Minibinder variants against phage major tail protein TP901-1

The site on the major tail protein TP901-1, from an uncultured Caudovirales phage, posed a mixed chemical problem. A strand offered backbone groups for hydrogen bonding, while its side chains alternated between polar and hydrophobic, with a tryptophan and an aspartate nearby.

Target sequence: MPTFVHGKSTDFSIDDTAGTPRNISNTLTSVDFPSTIDTAETTAFGASAKSYIVGLEDATFSVSGIWDATVDGYITGGAEPASRSFIYGPAGSTASNIKYTGECIVTSFSISNPVGDVVTFSLDLQVTGAVTRTTY

Starting binder: SNFLEAFKSSFSNKAIQRVFKDALEEIIKAYKKKSFKDVAELGDVEVVSKKTGAKVKVKDGVFTIKYKLMQVEFSPENADALLEMLKEMLQ

Modelled complex:
Amino acid sequence: MPTFVHGKSTDFSIDDTAGTPRNISNTLTSVDFPSTIDTAETTAFGASAKSYIVGLEDATFSVSGIWDATVDGYITGGAEPASRSFIYGPAGSTASNIKYTGECIVTSFSISNPVGDVVTFSLDLQVTGAVTRTTY
Amino acid sequence: SNFLEAFKSSFSNKAIQRVFKDALEEIIKAYKKKSFKDVAELGDVEVVSKKTGAKVKVKDGVFTIKYKLMQVEFSPENADALLEMLKEMLQ
Repeated sequence: MPTFVHGKSTDFSIDDTAGTPRNISNTLTSVDFPSTIDTAETTAFGASAKSYIVGLEDATFSVSGIWDATVDGYITGGAEPASRSFIYGPAGSTASNIKYTGECIVTSFSISNPVGDVVTFSLDLQVTGAVTRTTY
Repeated sequence: SNFLEAFKSSFSNKAIQRVFKDALEEIIKAYKKKSFKDVAELGDVEVVSKKTGAKVKVKDGVFTIKYKLMQVEFSPENADALLEMLKEMLQ
């Protein structure tokens, strides 16, 4: 079971099916923010994070972790909304840390247990509309 | 067990559960095997359900069912347990 082991950990929140923001970071093992956005941040030193890209369909998240019944209820426990708000803190949610916020659409949900020990889940998200870069 | 609990929670809709049940039955029937282990021993194989369009794939001995935006990956042993559970639940 993954646990936090040092002072900085990725923070990720997403709306549940009722539109309530839920922090799911404790179950996650990976949050990948799309290579298009990640590449722009690496080469443009955060310039793309300050620019609002309306209708940018290249921005996605790949989120995975250990399956947990409470988090599963947030993702699958009701009718899928038209979009979900997200908050992504790559360095954690301490005040003044960078966060990315926006709206997303679930494009894939998976559970996996190929070898019998731990059930994992993964969630693919398509960002819709602008991504706002600010701070906690 | 843990996989079956996760499946029931994540895929609680009966119509969806029937899609998964039918997909499991179709790959067994398509290759005329008695068990999912025997299907997995054929190597990398794939069936697309004529009823639903669900895709059942075996790669490296691991089963995957994909239907719409949902995907489930599991072992042959879990495939047997899953089918048995779905038969019971959908009576």

The binder's fourth strand paired with target Phe109 through Asn113, and its first helix lay against target Trp67, Asp72 and Val119. All structures and changes in binding here were computed, not measured. Each variant mutated the template, the best binder so far.

Variant 1 combined A6M and L69S. Helix residue Ala6 had touched target Trp67 and Val119, while loop residue Leu69 had touched target Thr107 and shared a backbone hydrogen bond with Phe109. The predicted affinity flag was sharply down. No reliable pose emerged, perhaps through crowding at position 6 or lost packing at 69.

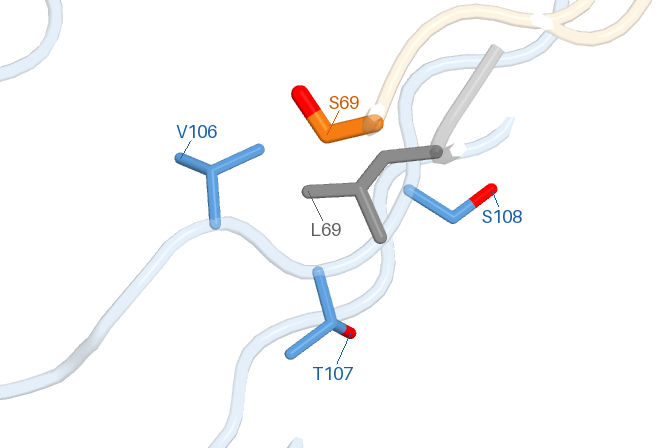
L69S beside target Val106, Thr107 and Ser108, with the old side chain gray, the new one orange and target residues blue. The close-ups each come from a single predicted structure, whose polar contacts are dashed; the text goes by what most predictions agree on, which may be fewer bonds.

Variant 2 paired S10L with L69N. Ser10, in the first helix, had hydrogen-bonded to target Trp67 and Asp72, and Leu69 had met target Thr107. Honestly, the prediction looked like a long step backward. The binder could not be placed confidently, plausibly because leucine cannot replace serine's hydroxyl bonds.

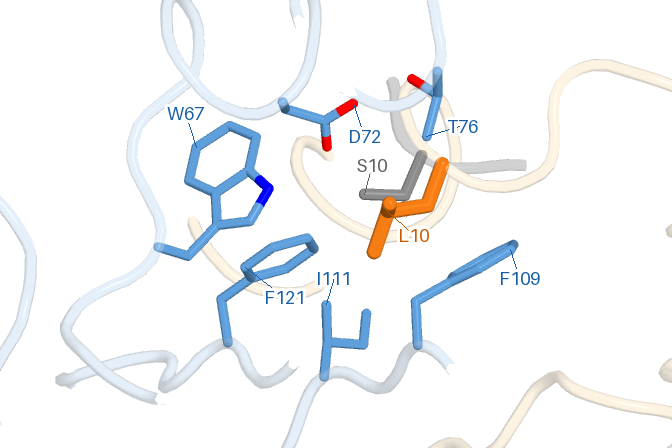
S10L beside target Trp67, Asp72 and Phe109.

Variant 3 carried A6N and E73R. Ala6 had faced target Trp67, while strand residue Glu73 had paired with the backbone of target Ile111 and Asn113 and hydrogen-bonded to Ser112. Modelled engagement fell far below the template's. Without a dependable pose, neither mutation could be singled out.

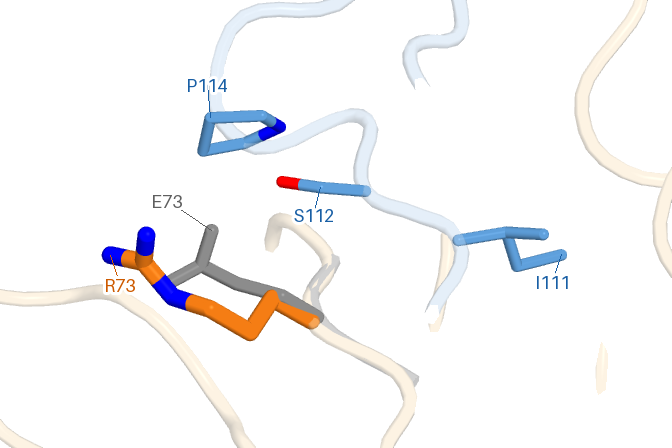
E73R, laid onto the earlier pose, beside target Ile111, Ser112 and Pro114.

Variant 4 introduced N2F and Q71K. Helix residue Asn2 had touched target Val119, and strand residue Gln71 had paired with target Phe109 and Ile111 while resting against Ser110. The predicted affinity flag was up, making this the template. Phe2 additionally reached target Trp67, Lys71 kept glutamine's contacts, and Glu73 lost touch with target Pro114. Covering the tryptophan may have helped, though neither mutation was isolated.

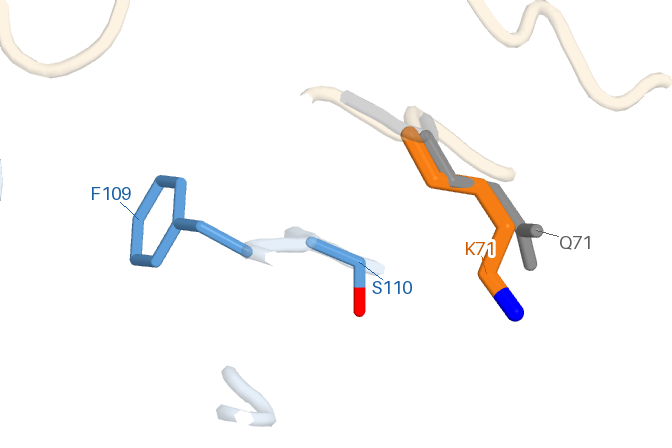
Q71K beside target Phe109 and Ser110.

Variant 5 combined L69Y and F74M. Leu69 had contacted target Thr107, and strand residue Phe74 had only grazed target Asn113 and Pro114. The prediction looked like an improvement, and both mutations were carried forward. Tyr69 lay against target Val106, Ser108 and Phe109, while Met74 stayed peripheral. Binder Phe7 now reached target Ile111, and binder Ser75 gained a backbone bond to target Asn113. Broader packing and longer strand pairing probably contributed.

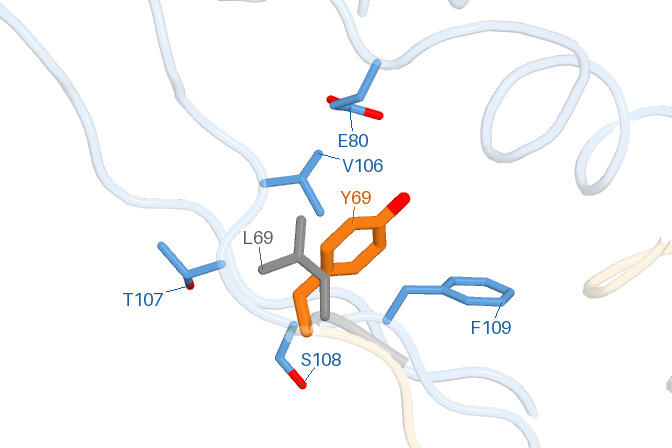
L69Y beside target Val106, Ser108 and Phe109.

Variant 6 carried Y69L and V72F. Tyr69 had covered target Val106, Ser108 and Phe109, and strand residue Val72 had touched target Ile111. Computed engagement was greatly reduced, with no trustworthy pose. Leucine had been tolerated at 69 earlier, so the bulk of Phe72 was a reasonable suspect.

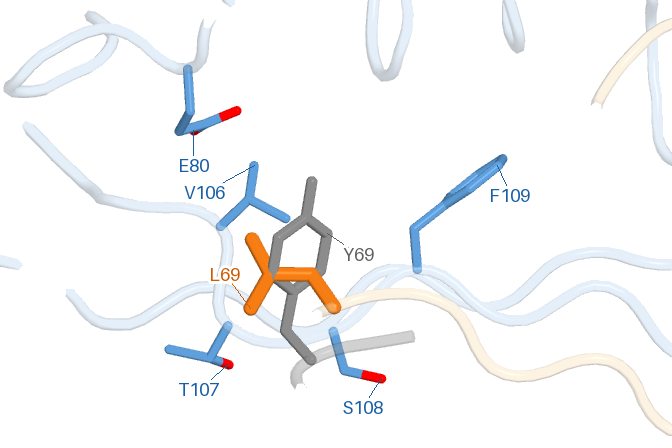
Y69L beside target Val106, Ser108 and Phe109.

Variant 7 paired A6L with F11L. Ala6 had sat against target Trp67 and Val119, and loop residue Phe11 against target Phe109 and Ile111. Predicted affinity was flagged far down. Placement became uncertain, possibly because leucine overfilled one space or underfilled the other.

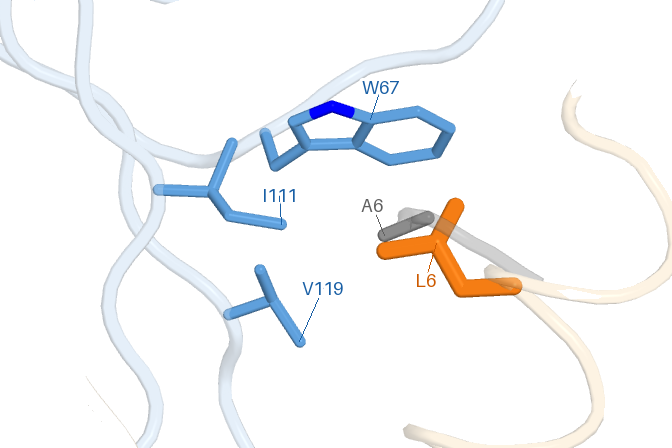
A6L, laid onto the earlier pose, beside target Trp67, Ile111 and Val119.

Variant 8 introduced S10N and S75N. Ser10 had bonded to target Trp67 and Asp72, and loop residue Ser75 to the backbone of target Asn113. Frankly, the prediction looked like a major setback. No convincing complex formed, and asparagine, although polar, may have had the wrong reach at position 10.

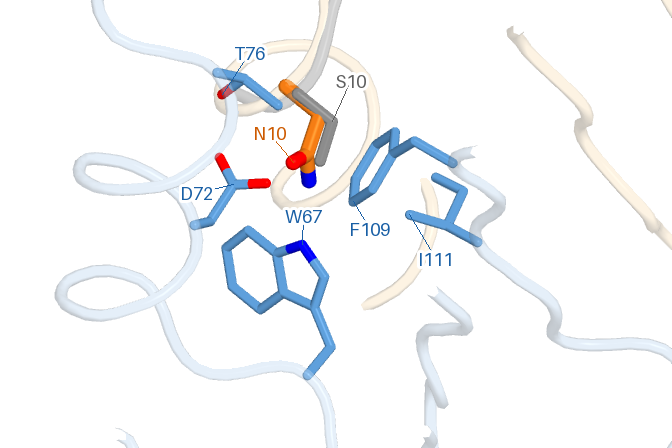
S10N, laid onto the earlier pose, beside target Trp67 and Asp72.

Variant 9 combined F3N and E73Y. Helix residue Phe3 had leaned on target Asn113, and Glu73 had bonded to target Ser112. Expected engagement dropped far below the template's. The pose was unresolved, leaving loss of the Phe3 ring as one possible cause.

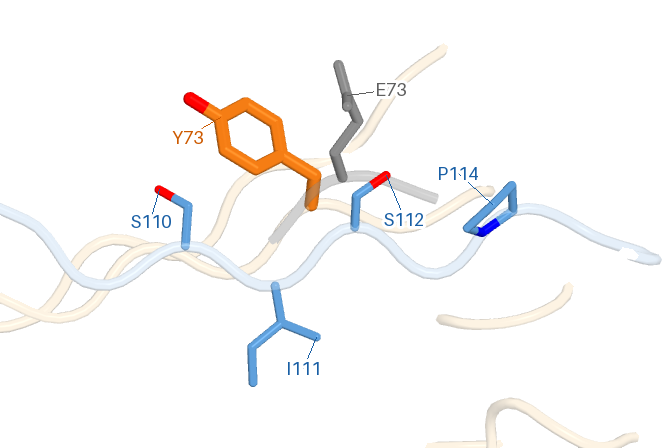
E73Y beside target Ser110, Ser112 and Pro114.

Variant 10 carried S10E and E73P. Ser10 had bonded to target Asp72, and Glu73 had paired with target Ile111 and Asn113. The computed affinity flag was steeply down, with no secure placement. Glutamate could have repelled the target aspartate, and proline lacks the amide hydrogen used in strand pairing.

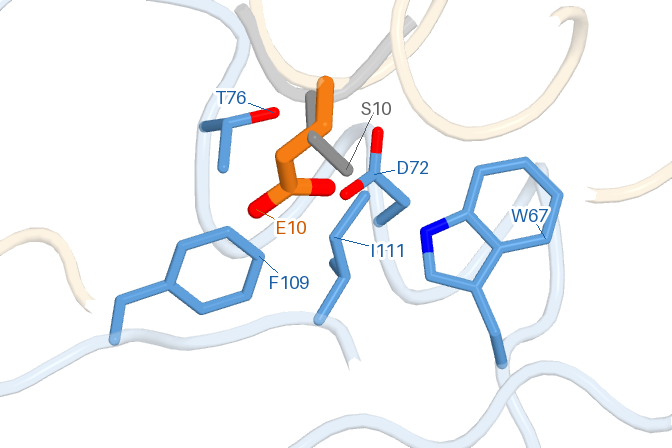
S10E, laid onto the earlier pose, beside target Trp67 and Asp72.

Variant 11 paired S10N with E73S. Ser10 had bonded to target Trp67 and Asp72, and Glu73 to target Ser112. The prediction looked like a large step backward, without a credible pose. Every replacement of Ser10 had now accompanied this result, suggesting that its small hydroxyl mattered.

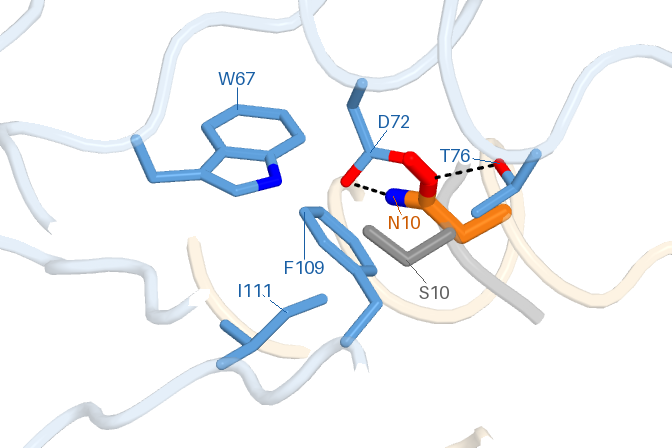
S10N beside target Trp67, Asp72 and Phe109.

Variant 12 introduced F7M and S9E in the first helix. Phe7 had touched target Ile111, while Ser9 had touched target Trp67 and hydrogen-bonded to Asp72. Modelled engagement was much reduced. No reliable arrangement emerged, perhaps because a negative charge now approached that aspartate.

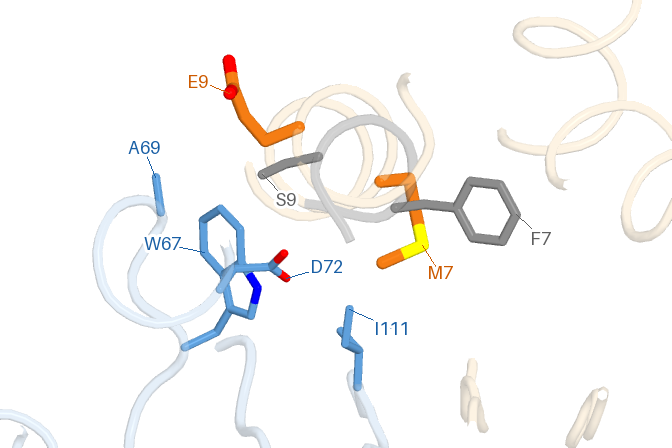
S9E and F7M beside target Trp67, Asp72 and Ile111.

Variant 13 combined F2Y and Y69P. Phe2 had covered target Trp67 and Val119, and Tyr69 had covered target Val106, Ser108 and Phe109. Predicted affinity was flagged sharply down. Tyr2 retained its contacts, but Pro69 kept only the backbone bond to target Phe109, pointing to lost loop packing as a likely cost.

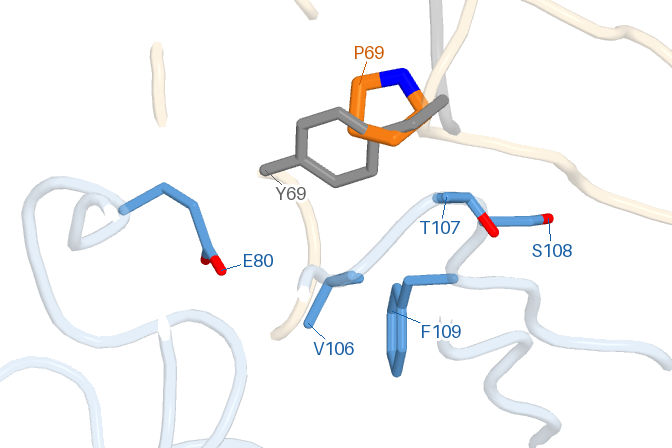
Y69P beside target Val106, Ser108 and Phe109.

Variant 14 carried F2Y and E73K. Phe2 had contacted target Trp67 and Val119, and Glu73 had bonded to target Ser112. Honestly, the prediction looked like a step backward. Tyr2 added a hydrogen bond to the backbone of target Trp67, Lys73 lost the bond to target Ser112, and Ala6 parted from target Val119. A positive charge at 73 or an added hydroxyl at 2 may have suited the site poorly.

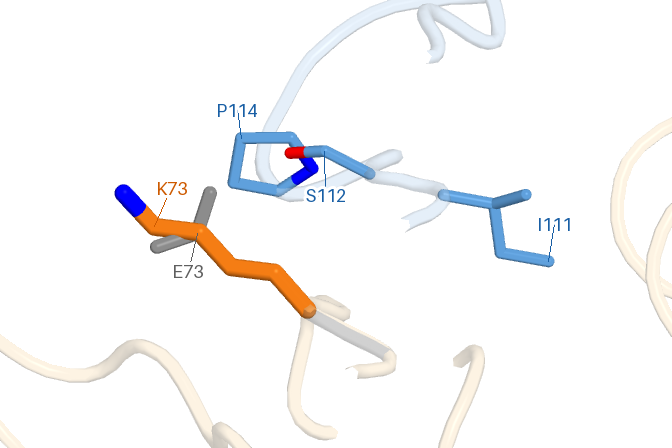
E73K beside target Ile111, Ser112 and Pro114.

Variant 15 paired F2M with E73I. Again, Phe2 had contacted target Trp67 and Val119, and Glu73 had bonded to target Ser112. Predicted engagement improved, and this became the template. Met2 kept the packing and Ile73 the strand pairing, although the bond to target Ser112 disappeared, as did Ala6's contact with target Val119. The contacts did not explain the gain, but isoleucine's preference for strands might have contributed.

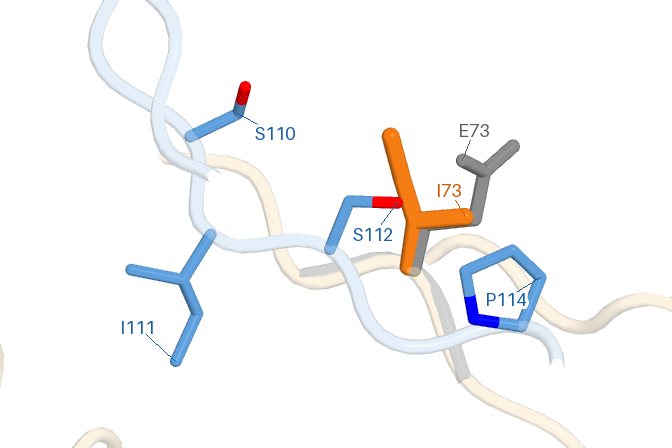
E73I beside target Ile111, Ser112 and Pro114.

Variant 16 introduced K71E and V72F. Lys71 had rested against target Ser110, and Val72 against target Ile111. The modelled affinity flag was far down. Glu71 gained a hydrogen bond to target Ser110, Phe72 still touched target Ile111, and binder Ala6 and Met70 reached target Ile111 and Phe109, respectively. However, Phe7 lost target Ile111, while Ser9's packing and Ser10's bond with target Trp67 vanished. The added ring may have displaced the helix.

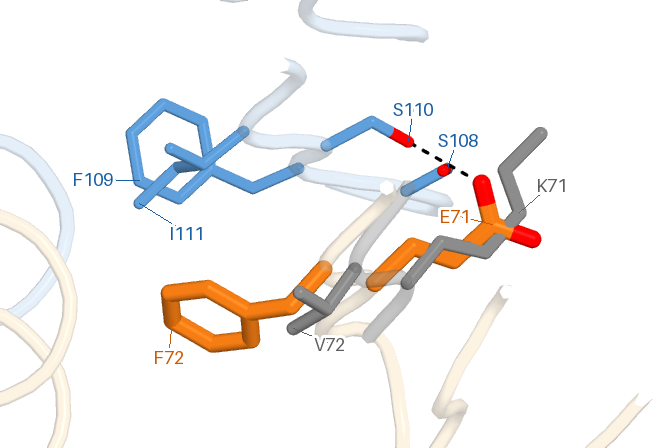
K71E and V72F beside target Phe109, Ser110 and Ile111.

Variant 17 combined Y69N and I73L. Tyr69 had covered target Val106, Ser108 and Phe109, and Ile73 had touched target Ser112. The prediction looked like a setback. Leu73 preserved isoleucine's contacts, whereas Asn69 retained only its backbone bond, so the missing aromatic packing seemed the likelier cause.

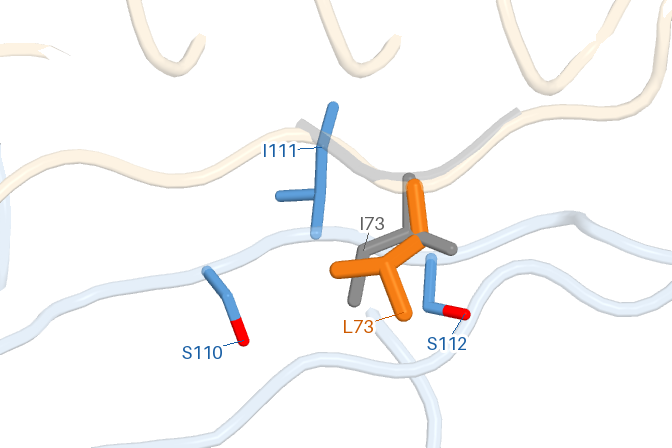
I73L beside target Ser110, Ile111 and Ser112.

The best design was variant 15, carrying N2M, L69Y, Q71K, E73I and F74M relative to the start. It was predicted to bind far better than the starting binder, with a confidently modelled interface.

Final binder: SMFLEAFKSSFSNKAIQRVFKDALEEIIKAYKKKSFKDVAELGDVEVVSKKTGAKVKVKDGVFTIKYKYMKVIMSPENADALLEMLKEMLQ

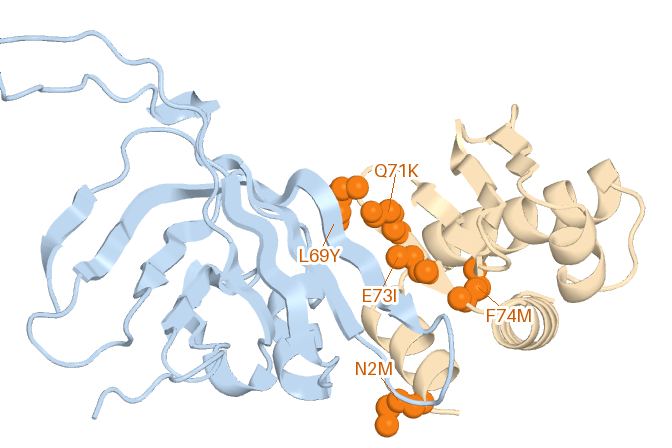
The final complex, with the target pale blue, the binder pale orange and side chains differing from the start as orange spheres.

Because mutations came in pairs, preferences at single positions remained inferences. The predictions favored backbone pairing from binder positions 69, 71, 73 and 75 to target Phe109, Ile111 and Asn113, with tyrosine at 69, compact valine at 72 and isoleucine at 73. In and just after the binder's first helix, they favored hydrophobic methionine at 2, small alanine at 6, phenylalanines at 3, 7 and 11, and serines at 9 and 10 facing target Trp67 and Asp72. They disfavored larger side chains at binder positions 6, 10 and 72, acidic residues near target Asp72, proline in the pairing segment, and loss of the ring at binder position 69.